User: The target is a STAS/SEC14 domain-containing protein from Marinicauda.

Target sequence: MNIDYWKWIGGSCLYARIPAEPEIKDQLEPVIELLELAKSQELDGLAFDFDHAGTPMKRGEDLWQIDQIMAHAMNSSLKVFAIIDRSQRNAWWLDLVSELEKSGLEARLFYDPQLAREWVETRFNS

Starting nanobody, numbered sequentially: QVQLVESGGGLVQAGGSLRLSCAASGIISRIVGMGWYRQAPGKERELVAGISSVSGRTYYADSVKGRFTISRDNAKNTVYLQMNSLKPEDTAVYYCAANIYSPRGYLYWGQGTQVTVSS

Reply: All structures and binding effects here are computed rather than measured.

User: For the first trial, predict the consequence of valine in place of the binder's Asn99 and asparagine in place of Tyr101.

Reply: Probably weaker engagement, with no reliable pose. In CDR3, Asn99 hydrogen-bonds to target Gln68 and the Trp64 backbone, which valine's side chain cannot do. Asparagine also lacks the ring Tyr101 rests against target Ala71 and His72. The starting design remains the working design.

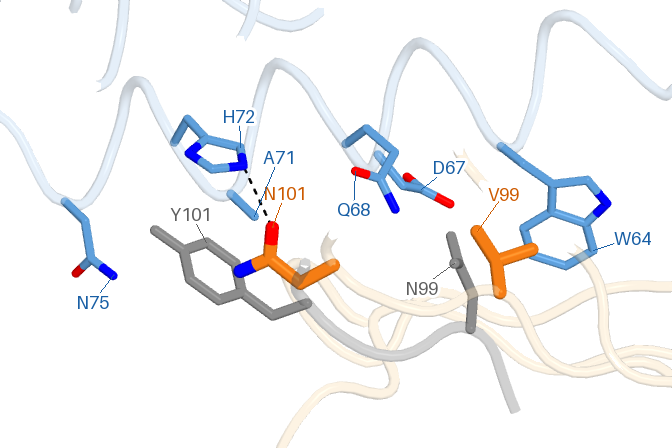
Valine at 99 and asparagine at 101 near target Trp64, Gln68 and His72, with old side chains gray, new ones orange and target residues blue. Dashes in these pictures mark polar contacts in a single prediction; some don't hold up in repeat predictions, and the text doesn't count them.

User: Is it predicted to bind better or worse with isoleucine in place of Val32 and leucine in place of Asn99?

Reply: Worse, apparently, and the modelled placement is uncertain. Val32 in CDR1 sits against target Asp67 and Ala71, where extra bulk may not fit. Leucine again removes Asn99's polar side chain.

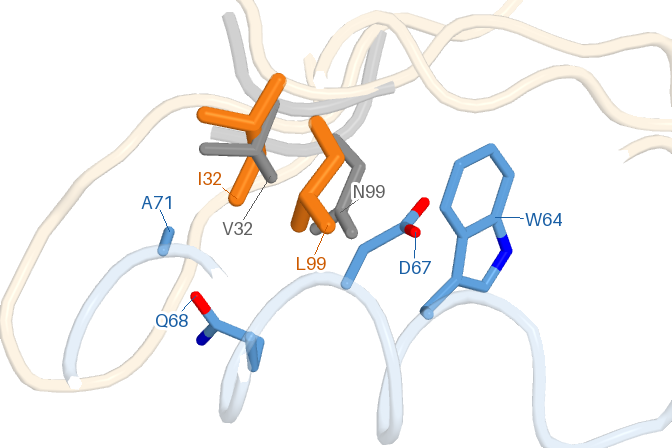
Isoleucine at 32 and leucine at 99 near target Trp64, Asp67, Gln68 and Ala71.

User: Determine whether predicted binding rises with histidine in place of both Arg57 and Tyr59.

Reply: No, predicted binding falls, without a dependable pose. In CDR2, Arg57 lies against target Ile66 and Glu99, and Tyr59 against target Arg59 and Gly60. The shorter histidines may not reach as well.

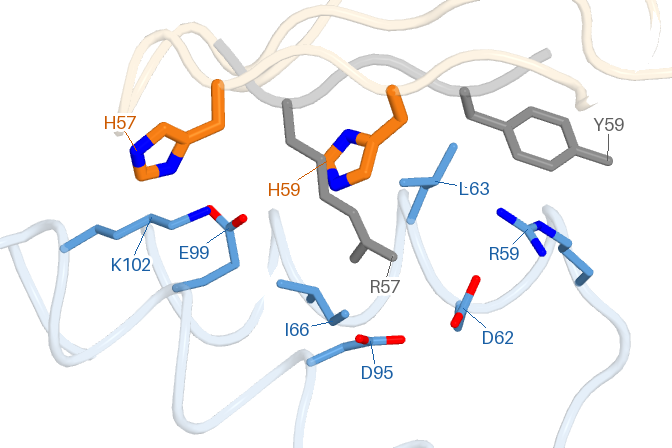
Histidines at 57 and 59 near target Arg59, Ile66 and Glu99.

User: Could phenylalanine in place of Tyr101 and glycine in place of Ser102 cost the binder some modelled grip?

Reply: No, the predicted grip tightens, and this becomes the working design. Phenylalanine keeps the packing on target Ala71 and His72 without tyrosine's hydrogen bonds to His72 and Asn75, suggesting those are dispensable. Glycine keeps the backbone bond to target Gln68 but loses the one to His72.

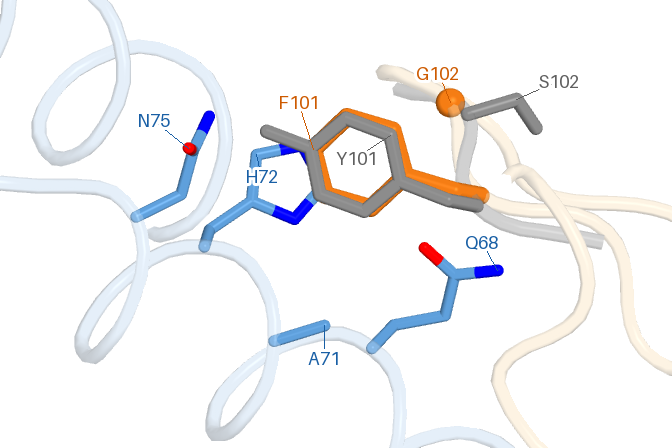
Phenylalanine at 101 and glycine at 102 near target Gln68, Ala71, His72 and Asn75.

User: With proline in place of Phe101 and serine in place of Gly102, would you predict a stronger or weaker binder?

Reply: Weaker, by prediction, with no trustworthy pose. Proline removes the aromatic ring from target Ala71 and His72. It also constrains the backbone, perhaps disturbing the neighboring bond to target Gln68.

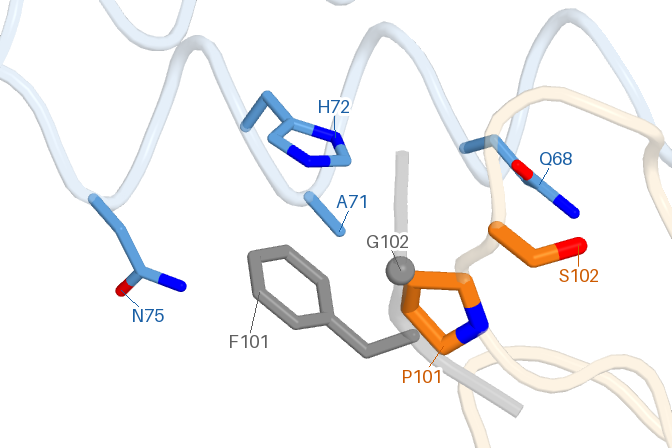
Proline at 101 and serine at 102 near target Gln68, Ala71 and His72.

User: Predict the consequence of tyrosine in place of Val54 and glutamate in place of Tyr59.

Reply: Probably no change in engagement, so the working design stands. Tyrosine in CDR2 keeps valine's contacts with target Met70 and Ala71 and adds Met74. Glutamate turns packing on target Arg59 into a salt bridge, but sits near the target's like-charged Asp62. Gains and costs may cancel.

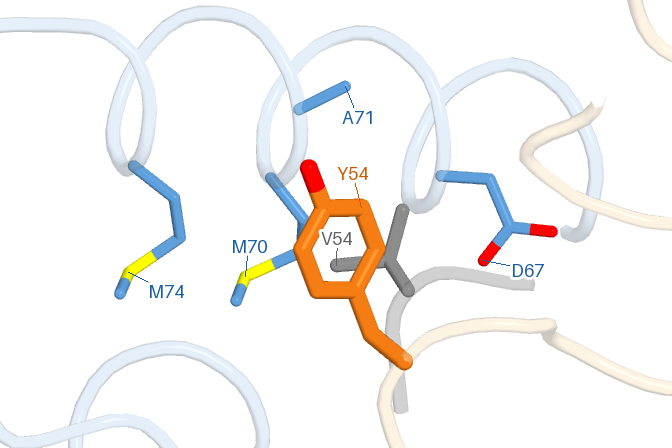
Tyrosine at 54 near target Met70, Ala71 and Met74.

User: Is it expected to bind better or worse with serine in place of Gly102 and isoleucine in place of Leu107?

Reply: Worse, as modelled, and the pose is unresolved. Leu107 in CDR3 leans on target Trp64, where isoleucine's branching may fit less well. Serine allowed a pose in the starting design, so it is not simply forbidden.

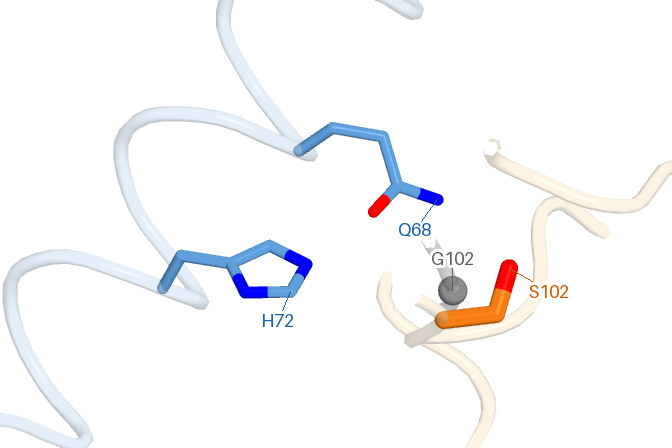
Serine at 102 near target Gln68 and His72.

User: Determine whether computed binding rises with proline in place of Gly33 and valine in place of Pro103.

Reply: No, it is predicted to fall, with no convincing pose. Gly33 only grazes target Trp64 and Asp67, and Pro103 grazes target Glu29, Ile32 and Glu36. Such faint contacts explain little, though both edits could reshape their loops.

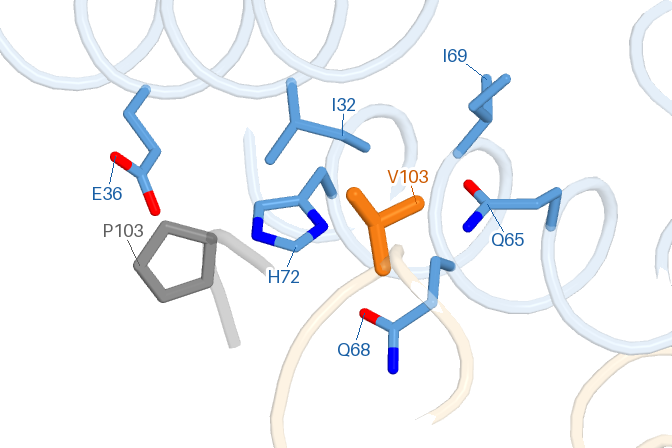
Valine at 103, laid onto the earlier design's pose, near target Ile32 and Glu36.

User: Could leucine in place of Ile100 and alanine in place of Gly105 cost it some predicted grip?

Reply: No, the modelled grip tightens, and both edits join the working design. Leucine preserves the backbone bond to target Gln68. Glycine only brushed Gln68, whereas alanine nestles against target Trp64 and Gln65, with a backbone bond to Gln65. The binder's Gly102 and Arg104 gain backbone bonds to target His72 and Gln68 respectively, suggesting a better-seated CDR3, although Arg104 leaves target Glu29.

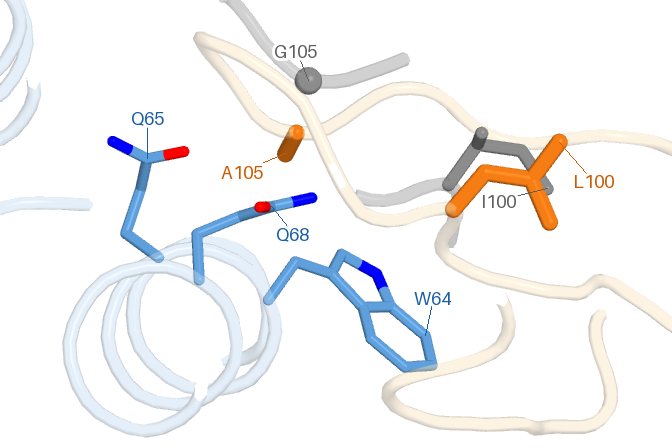
Leucine at 100 and alanine at 105 near target Trp64, Gln65 and Gln68.

User: With aspartate in place of Gly50 and proline in place of Ala105, is it expected to be stronger or weaker?

Reply: Much weaker, as modelled. Where glycine in CDR2 barely met the target, aspartate touches Trp64 but puts a negative charge near Asp67. Proline trades alanine's contacts with target Trp64 and Gln65 for Gln68, and the binder's Arg104 loses its bond to Gln68. Repulsion and loop distortion may both contribute.

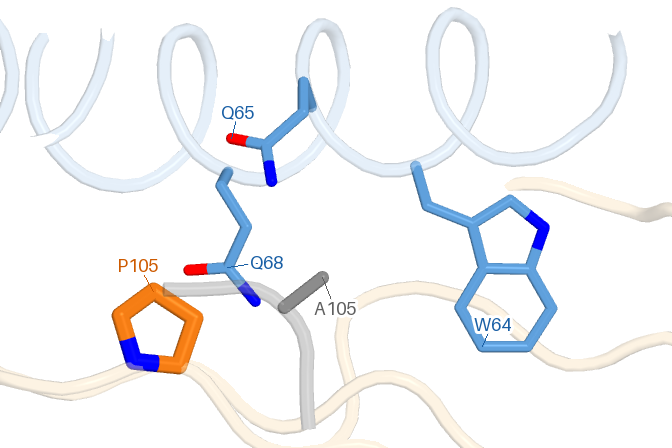
Proline at 105 near target Trp64, Gln65 and Gln68.

User: Predict the consequence of threonine in place of Ile28 and alanine in place of Ser29.

Reply: Probably stronger engagement, making this the working design. Neither CDR1 position touches the target consistently before or after, and the binder's Ala105 even loses its bond to target Gln65. The contacts don't explain the gain.

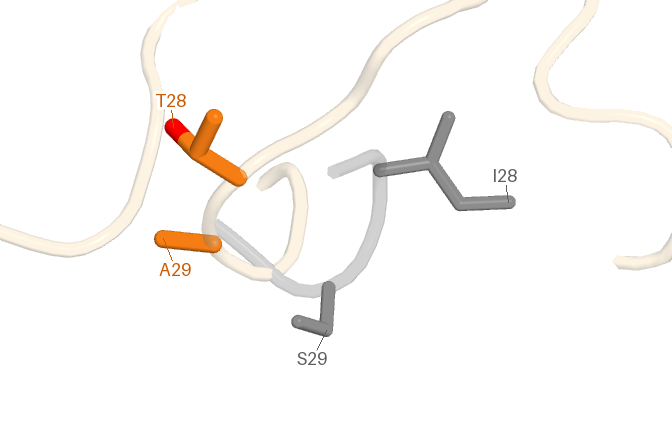
Threonine at 28 and alanine at 29, with the old binder laid onto the new pose and no target residue close enough to draw.

User: Is it predicted to bind better or worse with arginine in place of Gly50 and leucine in place of Gly102?

Reply: Worse, the prediction says. Arginine adds packing on target Leu63 and Trp64 and a salt bridge to Asp67. But leucine loses glycine's backbone bonds to target Gln68 and His72, while the binder's Arg104 and Ala105 lose their holds on Gln68 and Trp64. The added bulk may unseat CDR3.

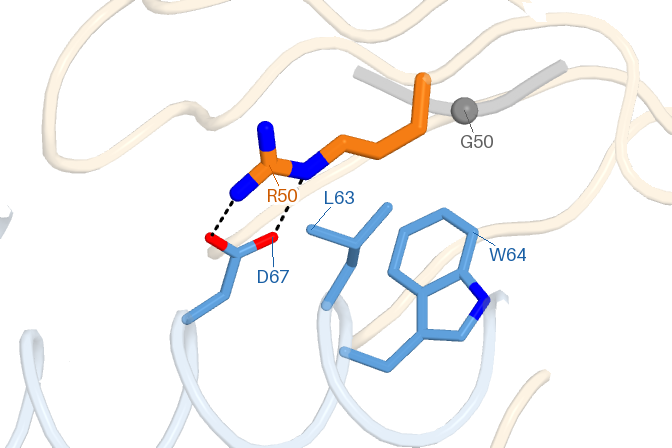
Arginine at 50 near target Leu63, Trp64 and Asp67.

User: Determine whether modelled binding rises with asparagine in place of Ser52 and isoleucine in place of Ser53.

Reply: No, predicted binding falls sharply. Asparagine keeps serine's hydrogen bond to target Asp67 and packs against it, while position 53 still has no steady partner. The binder's Val54 loses target Met70, hinting at a CDR2 shift, but that hardly explains so large a drop.

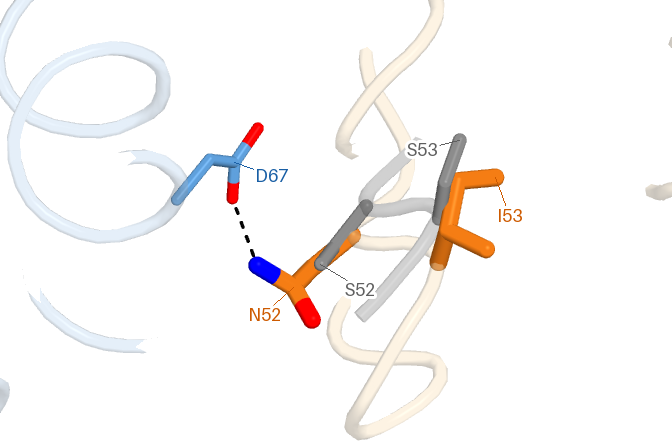
Asparagine at 52 and isoleucine at 53 near target Asp67.

User: Could leucine in place of Tyr59 and histidine in place of Leu107 cost it some modelled grip?

Reply: Yes, the predicted grip loosens greatly. Leucine keeps target Arg59 but loses Gly60. Histidine retains the packing on target Trp64 and adds a hydrogen bond, yet the binder's Asn99 and Arg104 lose their bonds to Trp64 and Gln68 respectively. The new bond seems a poor trade.

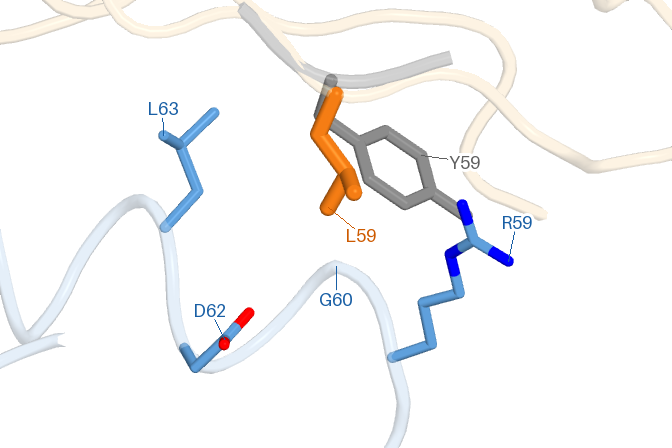
Leucine at 59 near target Arg59 and Gly60.

User: With aspartate in place of Phe101 and phenylalanine in place of Leu107, is it expected to be stronger or weaker?

Reply: Far weaker, by prediction, with no credible pose. Aspartate substitutes a small charged group for the ring covering target Ala71 and His72, and phenylalanine may crowd target Trp64.

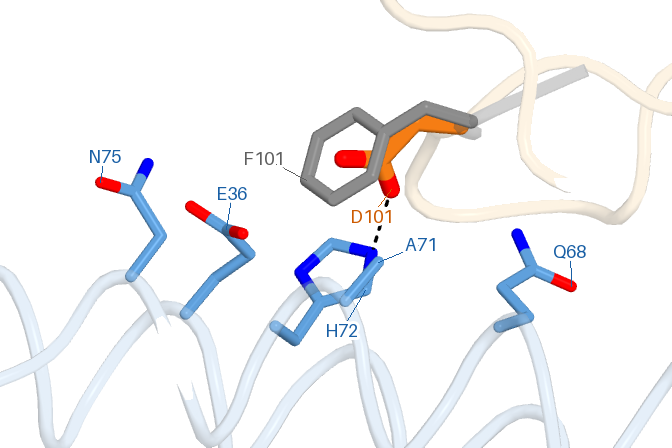
Aspartate at 101 near target Glu36, Ala71 and His72.

User: Predict the consequence of leucine in place of Phe101 and glycine in place of Ala105.

Reply: Probably weaker engagement. Leucine keeps target His72 but loses Ala71, and glycine gives up target Trp64. Backbone bonds from the binder's Gly102 and Arg104 also vanish, and new framework contacts apparently don't compensate.

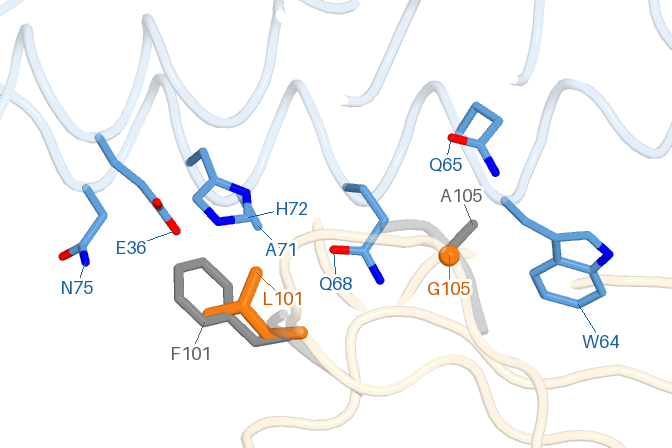
Leucine at 101 and glycine at 105 near target Trp64, Ala71 and His72.

User: Is it expected to bind better or worse with phenylalanine in place of Gly33 and tyrosine in place of Asn99?

Reply: Far worse, by prediction, and the placement is unreliable. Both positions lie beside target Trp64, where two large rings may not fit. Asparagine's bonding to target Trp64 and Gln68 is probably hard to replace.

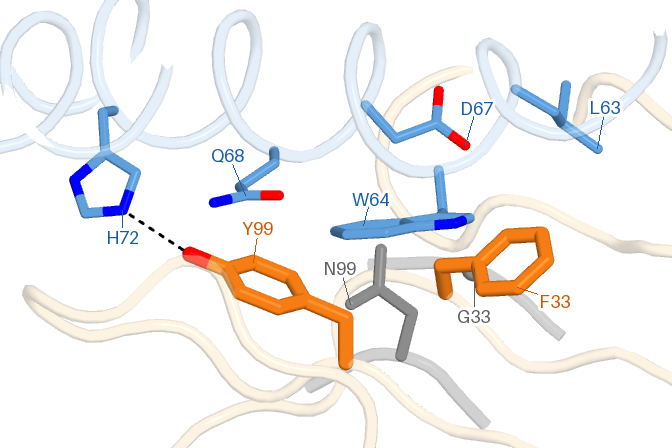
Phenylalanine at 33 and tyrosine at 99 near target Trp64, Asp67 and Gln68.

User: Determine whether predicted binding rises with serine in place of Arg57 and tryptophan in place of Leu107.

Reply: No, computed binding falls steeply. Serine swaps arginine's packing on target Glu99 for a hydrogen bond, and tryptophan still rests on target Trp64. Losing a positive charge near Glu99 could matter, but the contacts leave the size of the drop unexplained.

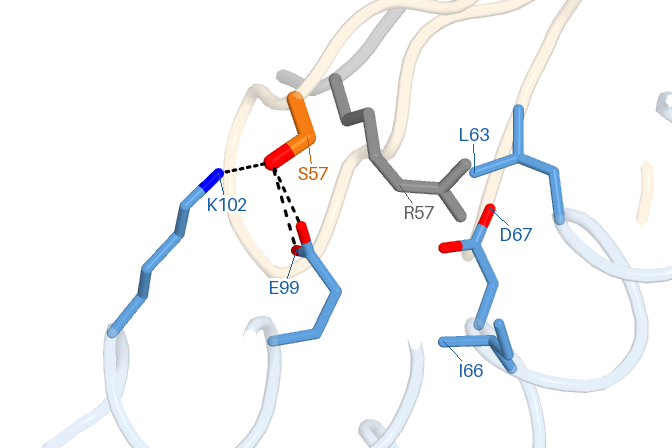
Serine at 57 near target Ile66 and Glu99.

User: Which design is best overall, and what does this target want?

Reply: The working design, carrying Thr28, Ala29, Leu100, Phe101, Gly102 and Ala105, has a confidently modelled interface and is predicted to bind far better than the start.

Final sequence: QVQLVESGGGLVQAGGSLRLSCAASGITARIVGMGWYRQAPGKERELVAGISSVSGRTYYADSVKGRFTISRDNAKNTVYLQMNSLKPEDTAVYYCAANLFGPRAYLYWGQGTQVTVSS

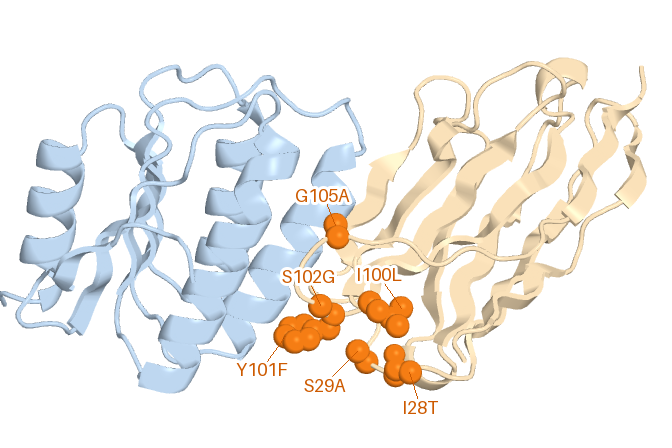
The final complex, with the target pale blue, the binder pale orange and side chains that differ from the start as orange spheres.

The predictions favor a close fit along the target helix from Trp64 to His72. Since edits came in pairs, individual preferences remain inferences.

Around target Trp64, they favor the binder's Tyr37 and Asn99 for hydrogen bonds and packing, with compact, nonpolar Ala105 and Leu107. Target Gln68 takes bonds from Asn99 and the backbone at 100, 102 and 104, with glycine favored at 102. Target Ala71 and His72 suit an aromatic ring at 101, with Val32 and Val54 also covering Ala71. Small, polar Ser52 and Ser55 bond to target Asp67 and Glu99 respectively, while Arg57 and Tyr59 cover the interface's edge.

The predictions disfavor pairs that replace Asn99 or Leu107, remove the ring at 101, enlarge Gly33 or Gly50, or introduce proline at 101 or 105. A negative charge beside target Asp67 also looks unwise, and an extra salt bridge or hydrogen bond seems not worth disturbing CDR3.